Biochemist: The target is a peptidyl-prolyl cis-trans isomerase from Mycobacteriales. Every structure here, and every rise, fall or standstill in binding, is computed rather than measured.
Target sequence: MVTVTPPFSVAETRVHTLQAGSGPVVADTATVSVCYMGVNGRDGSVFDSSYQRGTPVDFPLNSVVPGFQKAIAGQNVGSTVAVAMNSADGYPEGQPGAGILPGDSLVFAIKILDVTG
Starting binder: KKKLKIKVPVGKNKKLREKFEKMREMYKKRYLGDVDVDIEPEFDDEEYSEEFVEMILILAFVIYIFLLEQ

Predicted complex (target, then binder):
Amino acid sequence: MVTVTPPFSVAETRVHTLQAGSGPVVADTATVSVCYMGVNGRDGSVFDSSYQRGTPVDFPLNSVVPGFQKAIAGQNVGSTVAVAMNSADGYPEGQPGAGILPGDSLVFAIKILDVTG
Amino acid sequence: KKKLKIKVPVGKNKKLREKFEKMREMYKKRYLGDVDVDIEPEFDDEEYSEEFVEMILILAFVIYIFLLEQ
Repeated sequence: MVTVTPPFSVAETRVHTLQAGSGPVVADTATVSVCYMGVNGRDGSVFDSSYQRGTPVDFPLNSVVPGFQKAIAGQNVGSTVAVAMNSADGYPEGQPGAGILPGDSLVFAIKILDVTG
Repeated sequence: KKKLKIKVPVGKNKKLREKFEKMREMYKKRYLGDVDVDIEPEFDDEEYSEEFVEMILILAFVIYIFLLEQ
């Protein structure tokens, strides 16, 4: 649990390239292999993490929430990317299984390992 | 002035606590330069992997970056 005082939220989704990679550019419909961790800005919970699973995860970018797609599309393979997504670009109606309420902002750190497609 | 405070779970592992100090300085220089940050370890009774703690620390700096940009 990451404790942030005060709680964190954003009005609009923002992306920051923490370290640029040198690999190919990721197309917005590609499938990527990533390591990532997501924290809910309201309560500091880690609601999703490939690090808890211990292996990278493959995602087709057309099947993820818009904020995750925005963070990765156009980046180079090898990049470490941060995204703070507003509710609309995440789960605007919440996601009870993950403890996400309507209106929650989500913060991800993402390492892009490979791309296909 | 509001003061941002972020606590990162490090757990009880003494070697990981020492590595946390080194990682925090490395990422501070990498992401923020000379900006003072209030990112402190939290020493609970849990055990966490080094990779997990490192990623949480990166997320703490990410949150700090986004808050400074607001």
Take a mutant with leucine 4 to methionine, in the loop before strand 1, and leucine 67 to glutamine, late in helix 2. How does it compare with the start?

Structural biologist: It is predicted to improve binding, so both replacements are kept and this mutant becomes the running best. The binder's Leu4 only grazes the target's Val4 and Thr5, whereas Met4 rests against Val4 and Phe8. Residue 67 touches the target's Phe8 before and after. Methionine's longer, flexible side chain probably reaches the nonpolar surface better, though the two replacements are not tested apart.

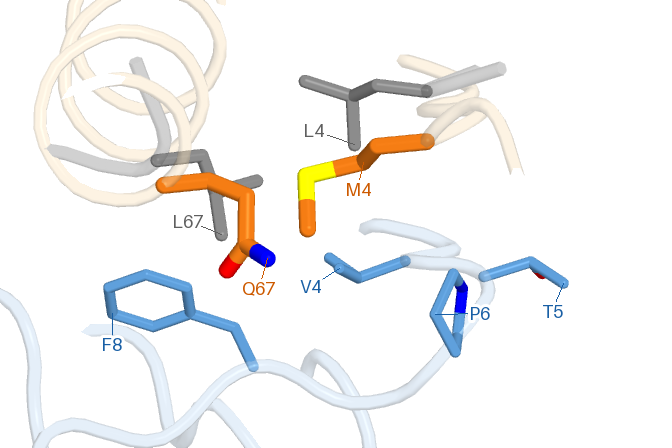
Leucine 4 to methionine and leucine 67 to glutamine near the target's Val4, Thr5, Pro6 and Phe8, with old side chains gray, new ones orange and target residues blue. In every panel, a dashed line is a polar contact in that particular model; a bond that most other predictions lack is treated as absent in the text.

Biochemist: Next, proline 9 to arginine in strand 1, with phenylalanine 52 to tyrosine in helix 2?

Structural biologist: Predicted affinity stays about level, and neither replacement is carried forward. The binder's Pro9 lies against the target's Met1; Arg9 does too, and adds a backbone-to-backbone hydrogen bond there. Tyr52 keeps Phe52's contacts with the target's Met37 and Gln52, plausibly because it keeps the aromatic ring.

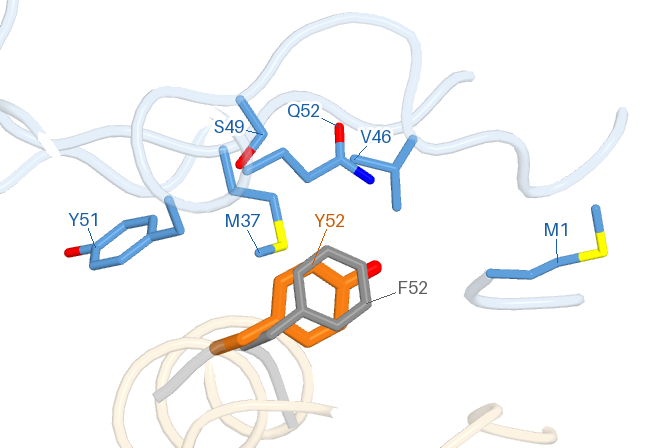
Phenylalanine 52 to tyrosine, with the target's Met1, Met37, Val46, Ser49, Tyr51 and Gln52.

Biochemist: Now three together: lysine 5 to asparagine and proline 9 to tryptophan in strand 1, and tyrosine 31 to valine in helix 1.

Structural biologist: This mutant is predicted to impair binding, and the running best stands. Asn5 keeps the backbone pairing with the target's Thr5, and Trp9 keeps Met1 while gaining a backbone hydrogen bond to it. The clear local loss is at 31, where tyrosine rests on the target's Leu18 and valine holds nothing, probably because it is too small to reach. The binder's Met4 also leaves Phe8. The three replacements cannot be separated.

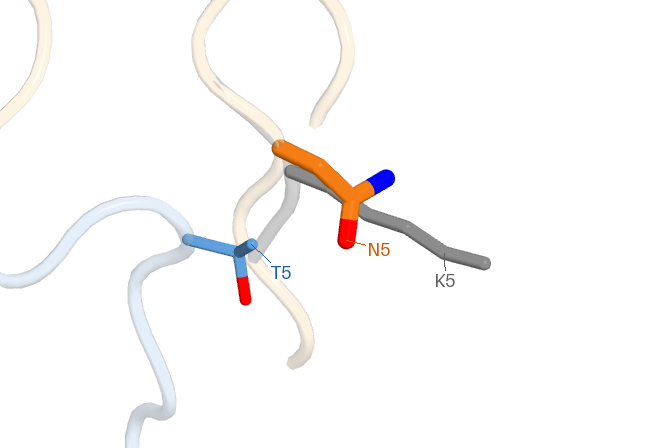
Lysine 5 to asparagine beside the target's Thr5.

Biochemist: What about two positively charged side chains in helix 2, phenylalanine 52 to arginine and isoleucine 63 to lysine?

Structural biologist: Predicted affinity falls sharply, so neither is kept. The binder's Ile63 sits among the target's Val4, Phe8 and Val107, while Lys63 merely brushes Phe8. Arg52 trades Met37 and Gln52 for Tyr51. The whole binder shifts: Met4 loses Val4 and Phe8, and Lys5 loses its backbone hydrogen bond with Thr5. A charged lysine is probably a poor match for the nonpolar surroundings of position 63, though arginine 52 may share the blame.

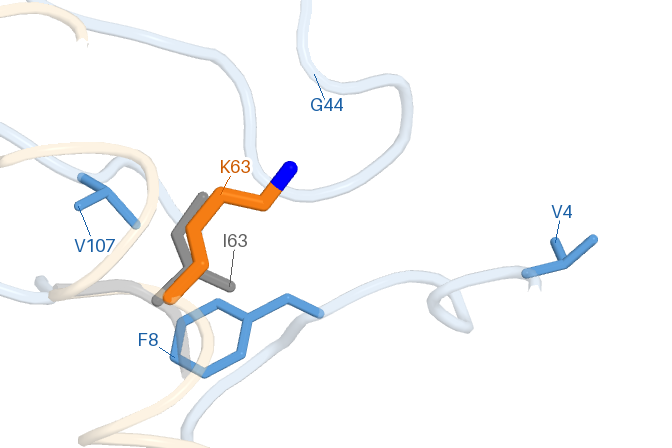
Isoleucine 63 to lysine near the target's Val4, Phe8, Gly44 and Val107.

Biochemist: And glutamate 51 to lysine with phenylalanine 52 to glutamine, side by side in helix 2?

Structural biologist: No real change is predicted, and the running best keeps its Glu51 and Phe52. Lys51 stays against the target's Tyr51, as glutamate does. Gln52 has a looser hold on the target's Met37 and Gln52 than phenylalanine has. Elsewhere, the binder's Glu42 gains a hydrogen bond to Thr3, which may offset that loss.

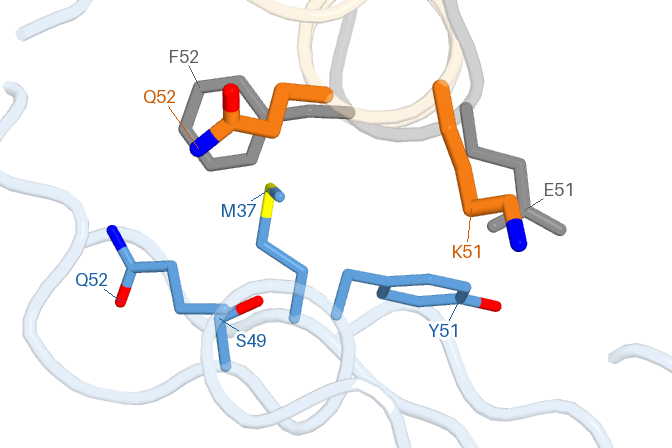
Glutamate 51 to lysine and phenylalanine 52 to glutamine, with the target's Met37, Ser49, Tyr51 and Gln52.

Biochemist: Consider lysine 3 to proline in the first loop, with isoleucine 58 to phenylalanine and glutamine 67 to leucine in helix 2.

Structural biologist: The mutant is predicted to impair binding badly, and none of the three is adopted. Yet Phe58 makes more contact than isoleucine, which just skims the target's Leu18: the ring lies against Leu18, Thr80 and Ala109. Pro3 has the same light touch on Thr5 and Pro6 as lysine, and Leu67 stays on Phe8. The losses come elsewhere, as Met4 leaves Val4 and Phe8. Perhaps the bulky ring costs more in overall fit than it returns.

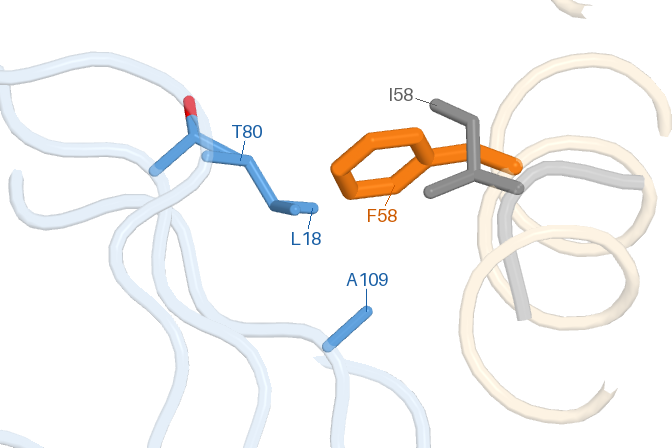
Isoleucine 58 to phenylalanine near the target's Leu18, Thr80 and Ala109.

Biochemist: Then lysine 7 to isoleucine in strand 1, plus leucine 59 to phenylalanine and glutamine 67 to phenylalanine in helix 2?

Structural biologist: Predicted affinity falls, and the running best is unchanged. Ile7 keeps lysine's backbone pairing and contact with the target's Thr3, and Phe67 stays on Phe8. Phe59 holds everything leucine touches, namely Met37, Val107, Phe108 and Ala109, and adds Gly38 and Val39. Meanwhile the binder's Glu51 loses Tyr51 and Phe52 loses Met37. The extra bulk at 59 may disturb its neighbors, but no replacement is isolated.

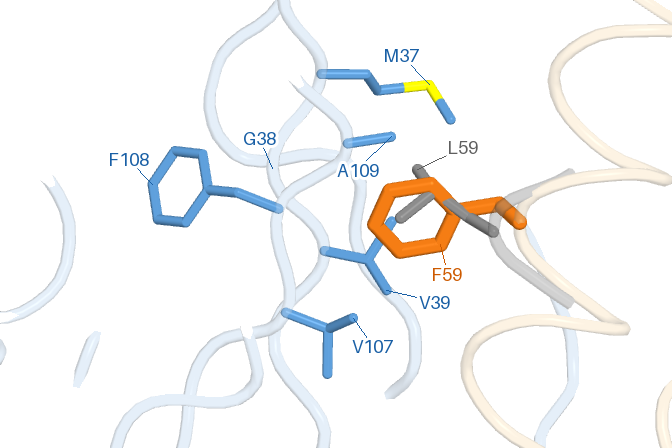
Leucine 59 to phenylalanine, surrounded by the target's Met37, Gly38, Val39, Val107, Phe108 and Ala109.

Biochemist: Try phenylalanine 52 to asparagine and phenylalanine 66 to leucine, both in helix 2.

Structural biologist: Binding is predicted to be impaired, and both phenylalanines remain. Phe66 nestles among the target's Phe8, Arg14, His16, Ala82, Val83 and Ala84; Leu66 keeps only Phe8 and Arg14, probably because it is smaller and lacks the ring. Asn52 makes just glancing contact with Met37 and Tyr51. Either replacement could contribute to the fall.

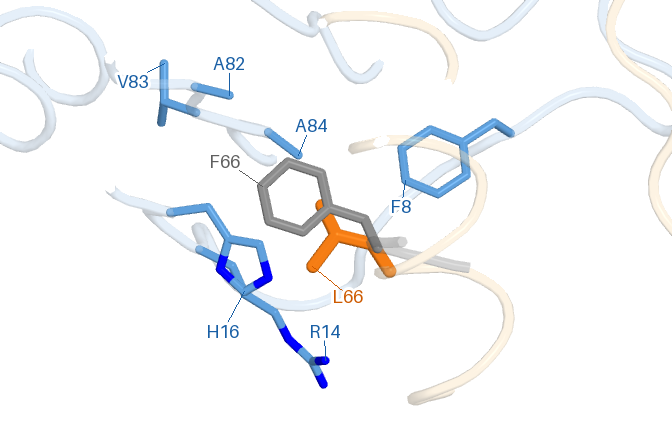
Phenylalanine 66 to leucine, with the target's Phe8, Arg14, His16, Ala82, Val83 and Ala84.

Biochemist: The target's Arg14 is close by. What does phenylalanine 66 to glutamate do, with glutamine 67 to leucine?

Structural biologist: Predicted affinity falls, so neither goes forward. Glu66 does form a salt bridge with the target's Arg14 and a hydrogen bond to His16, and the binder's Glu54 gains a salt bridge with Lys111. Against that, residue 66 loses Ala82 and Val83, Met4 loses Val4 and Phe8, and Ile6 loses Val4. A charge suits Arg14 but probably not the nonpolar part of this site. Leu67 still touches Phe8.

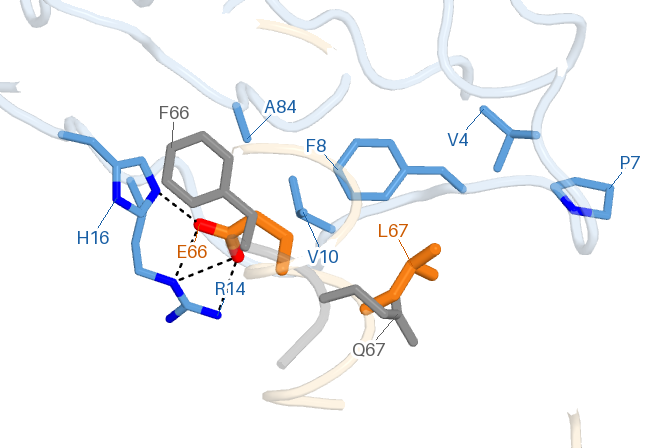
Phenylalanine 66 to glutamate and glutamine 67 to leucine near the target's Val4, Pro7, Phe8, Val10, Arg14, His16 and Ala84.

Biochemist: And phenylalanine 66 to histidine, with glutamine 70 to tyrosine in the tail after helix 2?

Structural biologist: This pair is predicted to impair binding, leaving the running best in place. His66 keeps the target's Phe8 and Arg14 and finds Val10, but gives up His16, Ala82, Val83 and Ala84. The side chain of Gln70 hydrogen-bonds to the backbone of Ser9 and rests on Val10; Tyr70 loses that bond and only skims Val10 and Ala11. Histidine's smaller, more polar ring probably fills the site less well, but the change at 70 may matter as much.

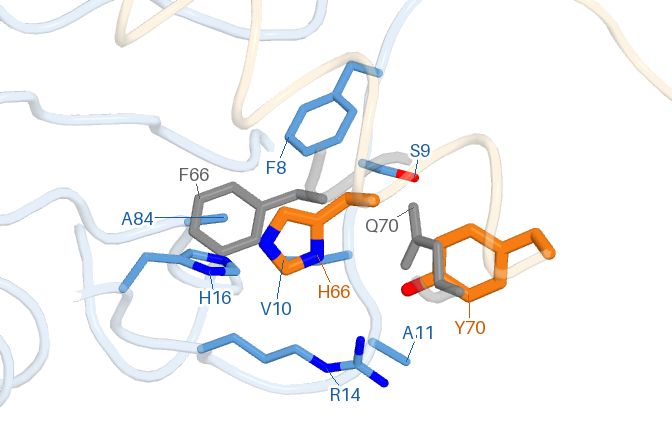
Phenylalanine 66 to histidine and glutamine 70 to tyrosine, with the target's Phe8, Ser9, Val10, Ala11, Arg14, His16 and Ala84.

Biochemist: Two polar replacements now: methionine 4 to glutamine and leucine 59 to lysine.

Structural biologist: Predicted affinity drops heavily, and neither is retained. The model finds no placement of this binder that can be trusted, so there are no new contacts to compare. In the running best, Met4 rests on the target's Val4 and Phe8, and Leu59 on Met37, Val107, Phe108 and Ala109. Putting a charge among those nonpolar residues at 59 is a likely problem, though glutamine 4 is not excluded.

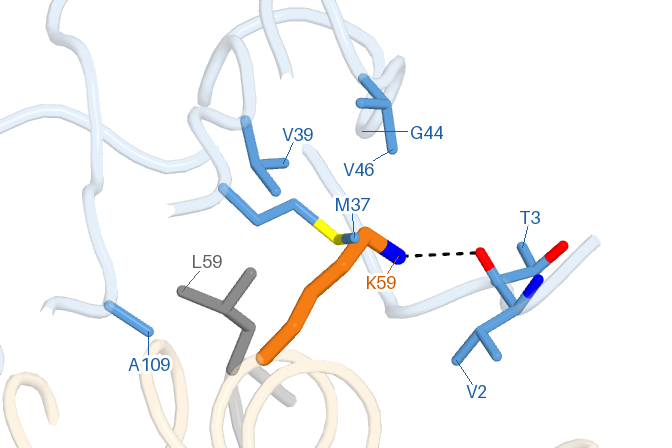
Leucine 59 to lysine, with the target's Val2, Thr3, Met37, Val39, Gly44, Val46 and Ala109.

Biochemist: A gentler-looking pair in helix 2: methionine 55 to leucine and glutamine 67 to leucine.

Structural biologist: It is predicted to impair binding severely, and both are dropped. Again the binder has no reliable predicted position. Met55 normally lies against the target's Met37, Tyr51, Ala109 and Lys111, and Gln67 against Phe8. Leucine is nonpolar too, so the contacts do not explain so large a fall.

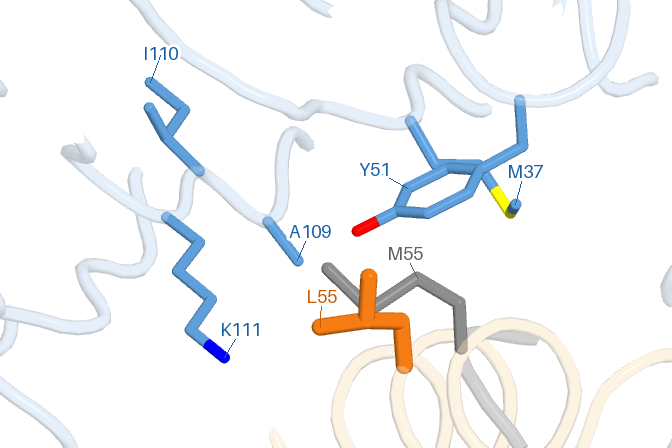
Methionine 55 to leucine near the target's Met37, Tyr51, Ala109, Ile110 and Lys111.

Biochemist: What of glutamate 51 to tyrosine, methionine 55 to isoleucine and glutamine 67 to valine, all in helix 2?

Structural biologist: Predicted affinity is far lower, and the running best holds. Ile55 keeps the target's Met37 and Tyr51 but loses Ala109 and Lys111, probably because it is shorter than methionine. Tyr51 and Val67 keep the contacts of the residues they replace, with the target's Tyr51 and Phe8. Farther off, Met4 loses Phe8 and Ile6 loses Val4. The blame cannot be assigned to one replacement.

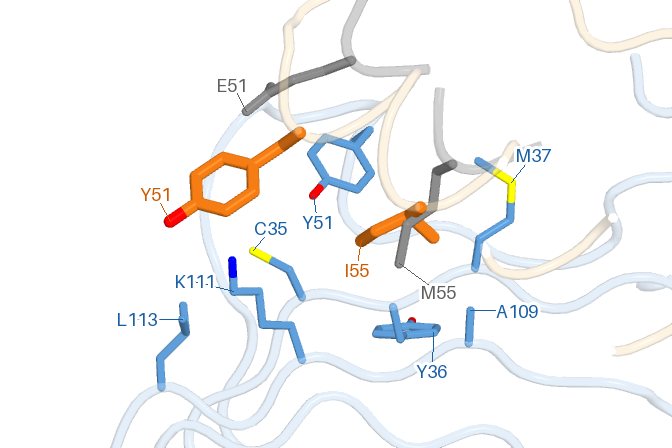
Glutamate 51 to tyrosine and methionine 55 to isoleucine, with the target's Cys35, Tyr36, Met37, Tyr51, Ala109, Lys111 and Leu113.

Biochemist: Now two conservative changes, lysine 7 to arginine in strand 1 and isoleucine 58 to leucine in helix 2.

Structural biologist: The mutant is predicted to improve binding. Arg7 and Leu58 are both carried forward, in a new running best. Arg7 retains the positive charge, the backbone pairing and the contact with the target's Thr3. Leu58 settles against Leu18, which isoleucine scarcely reaches, and leucine's different branching may allow this. Ile6 loses Val4, and the two gains are not tested separately.

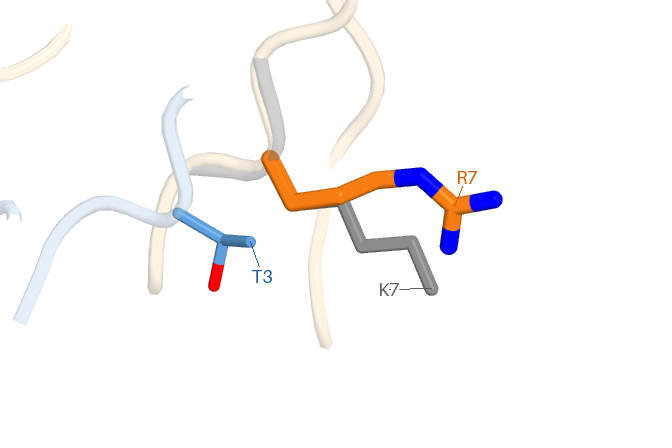
Lysine 7 to arginine beside the target's Thr3.

Biochemist: On that background, proline 9 to leucine and phenylalanine 66 to tyrosine?

Structural biologist: Predicted affinity falls a long way, so Pro9 and Phe66 stay. Leu9 gains a backbone hydrogen bond with the target's Met1 but loses Val2. Tyr66 keeps most of phenylalanine's surroundings, and its side chain hydrogen-bonds to His16 and to the backbones of Arg14, His16 and Ala82. Elsewhere, Arg7 loses its side-chain contact with Thr3, Tyr31 loses Leu18 and Ile65 loses His16. These contacts do not fully explain the size of the drop.

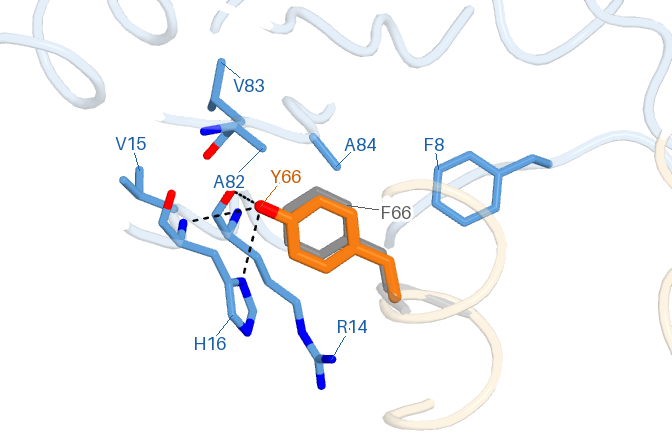
Phenylalanine 66 to tyrosine, with the target's Phe8, Arg14, Val15, His16, Ala82, Val83 and Ala84.

Biochemist: And phenylalanine 52 to leucine together with phenylalanine 66 to histidine?

Structural biologist: Binding is predicted to be much impaired, and neither is accepted. His66 keeps only the target's Phe8 and adds Val10, losing Arg14, His16 and the alanine-valine stretch at 82 to 84. Leu52 swaps Met37 and Gln52 for Tyr51. New hydrogen bonds from Tyr31 to the backbone of Leu18 and from Glu51 to Tyr51 do not rescue the prediction. Histidine's smaller, more polar ring is again a plausible weakness, with leucine 52 a possible partner in it.

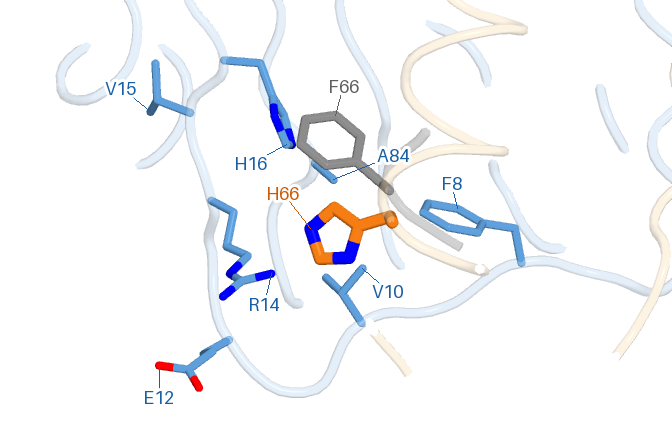
Phenylalanine 66 to histidine near the target's Phe8, Val10, Glu12, Arg14, Val15, His16 and Ala84.

Biochemist: Next, arginine 7 to asparagine and proline 9 to leucine in strand 1, with glutamate 42 to isoleucine in strand 2.

Structural biologist: This one is predicted to impair binding strongly, and all three are rejected. Asn7 keeps the backbone pairing with the target's Thr3 but loses the side-chain contact, probably because it is shorter than arginine. Leu9 gains a backbone hydrogen bond with Met1 and loses Val2. Ile42 gives up glutamate's faint touch on Thr3. Ile6 regains Val4, yet Met4 loses Phe8 and Ile65 loses His16. No single culprit can be named.

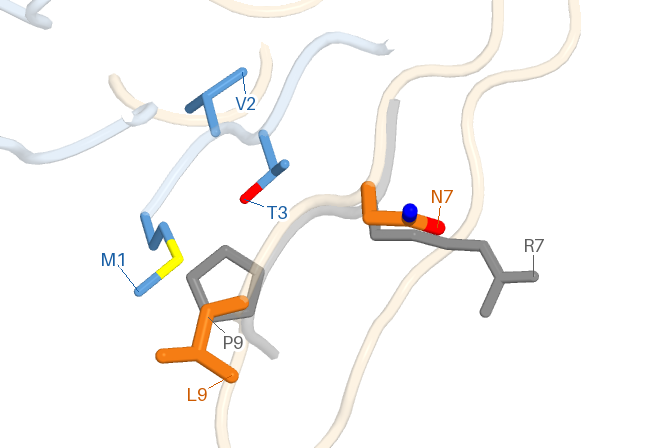
Arginine 7 to asparagine and proline 9 to leucine, with the target's Met1, Val2 and Thr3.

Biochemist: Then three in helix 2: leucine 59 to isoleucine, phenylalanine 61 to isoleucine and valine 62 to alanine.

Structural biologist: Predicted affinity rises, and all three enter the new running best. Ile59 keeps the target's Met37 and Ala109 and gains Val39, while releasing Val107 and Phe108. Residue 61 touches nothing on the target in either form. Ala62 barely meets Ala82, where valine also holds Leu18. Elsewhere, Ile6 regains Val4, Tyr31 hydrogen-bonds to the backbone of Leu18, and Glu54 forms a salt bridge with Lys111. Slimming residue 62 may let the helix settle differently, but the three are not separated, and Glu69 loses its salt bridge with Arg14.

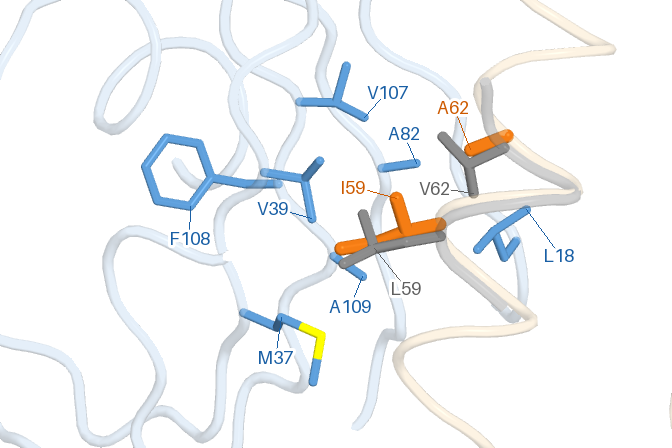
Leucine 59 to isoleucine and valine 62 to alanine, with the target's Leu18, Met37, Val39, Ala82, Val107, Phe108 and Ala109.

Biochemist: On top of those, isoleucine 56 to tyrosine, leucine 68 to lysine and glutamate 69 to asparagine?

Structural biologist: The mutant is predicted to impair binding greatly, and none is kept. Ile56 rests on the target's Val2 and Met37. Tyr56 reaches Val4, Met37, Val39 and Val46, and its side chain hydrogen-bonds to the backbone of Gly44. Residue 68 has no target contact either way, and Asn69 gains a hydrogen bond from its own backbone to Arg14. But Met4 loses Val4, and Lys5 and Arg7 lose their backbone pairing with Thr5 and Thr3. The larger tyrosine may crowd strand 1, though its companions could contribute.

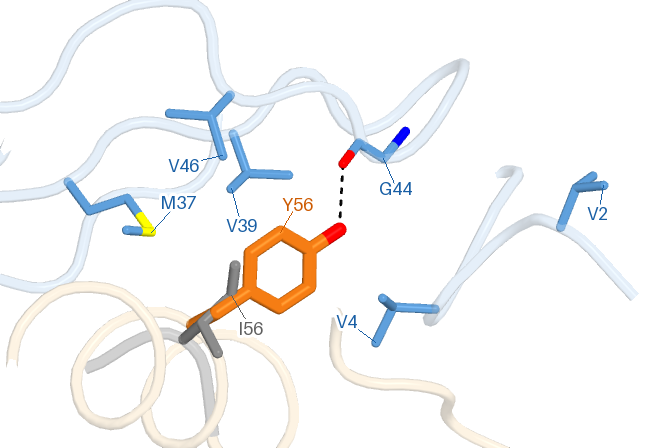
Isoleucine 56 to tyrosine, with the target's Val2, Val4, Met37, Val39, Gly44 and Val46.

Biochemist: Which design is best overall?

Structural biologist: The mutant with isoleucine 59, isoleucine 61 and alanine 62, which also carries methionine 4, arginine 7, leucine 58 and glutamine 67. Its predicted affinity is far above the start's, and its modelled interface is confident.
Final binder: KKKMKIRVPVGKNKKLREKFEKMREMYKKRYLGDVDVDIEPEFDDEEYSEEFVEMILLIAIAIYIFQLEQ

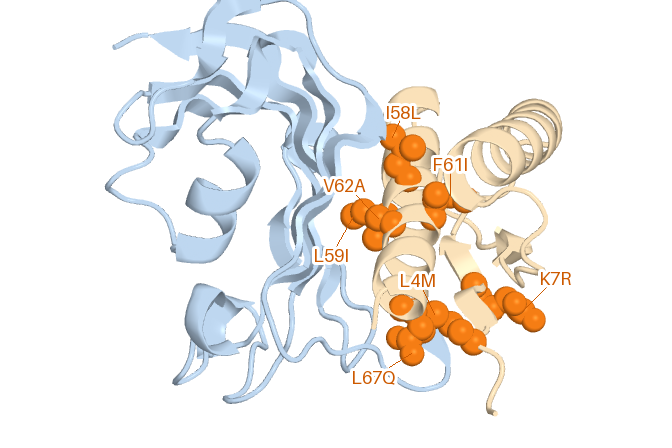
The whole final complex, with the target pale blue, the binder pale orange and the side chains that differ from the start shown as orange spheres.

Biochemist: So what does this target want from a binder?

Structural biologist: The predictions favor a helix 2 with a mostly nonpolar face, supported by strand 1. At 66 they favor phenylalanine, among the target's Phe8, Arg14, His16 and residues 82 to 84: leucine, glutamate, histidine and tyrosine all appear in weaker mutants, though always with a second change. At 55, methionine spans Met37, Tyr51, Ala109 and Lys111, and mutants with leucine or isoleucine there do far worse. Position 59 favors a mid-sized nonpolar side chain, isoleucine or leucine, over phenylalanine or lysine. Position 63 favors isoleucine over lysine, and 58 leucine over phenylalanine.

Position 52 is more forgiving: tyrosine and glutamine each appear in mutants that hold level, while arginine, asparagine and leucine appear in weaker ones. In strand 1, keep the backbone pairing with Thr3 and Thr5, a positive charge at 7, and proline at 9, where arginine also seems tolerated. Methionine suits position 4, against Val4. Tyrosine 31 is worth keeping for Leu18, and glutamine 70 for the backbone of Ser9.

Avoid charge in the nonpolar sites, and be wary of added bulk at 56, 58 and 59. New contacts or hydrogen bonds alone are a poor guide, since several mutants gain them and are still predicted to be weaker. Most replacements were tried in company, so these are leanings to test one at a time.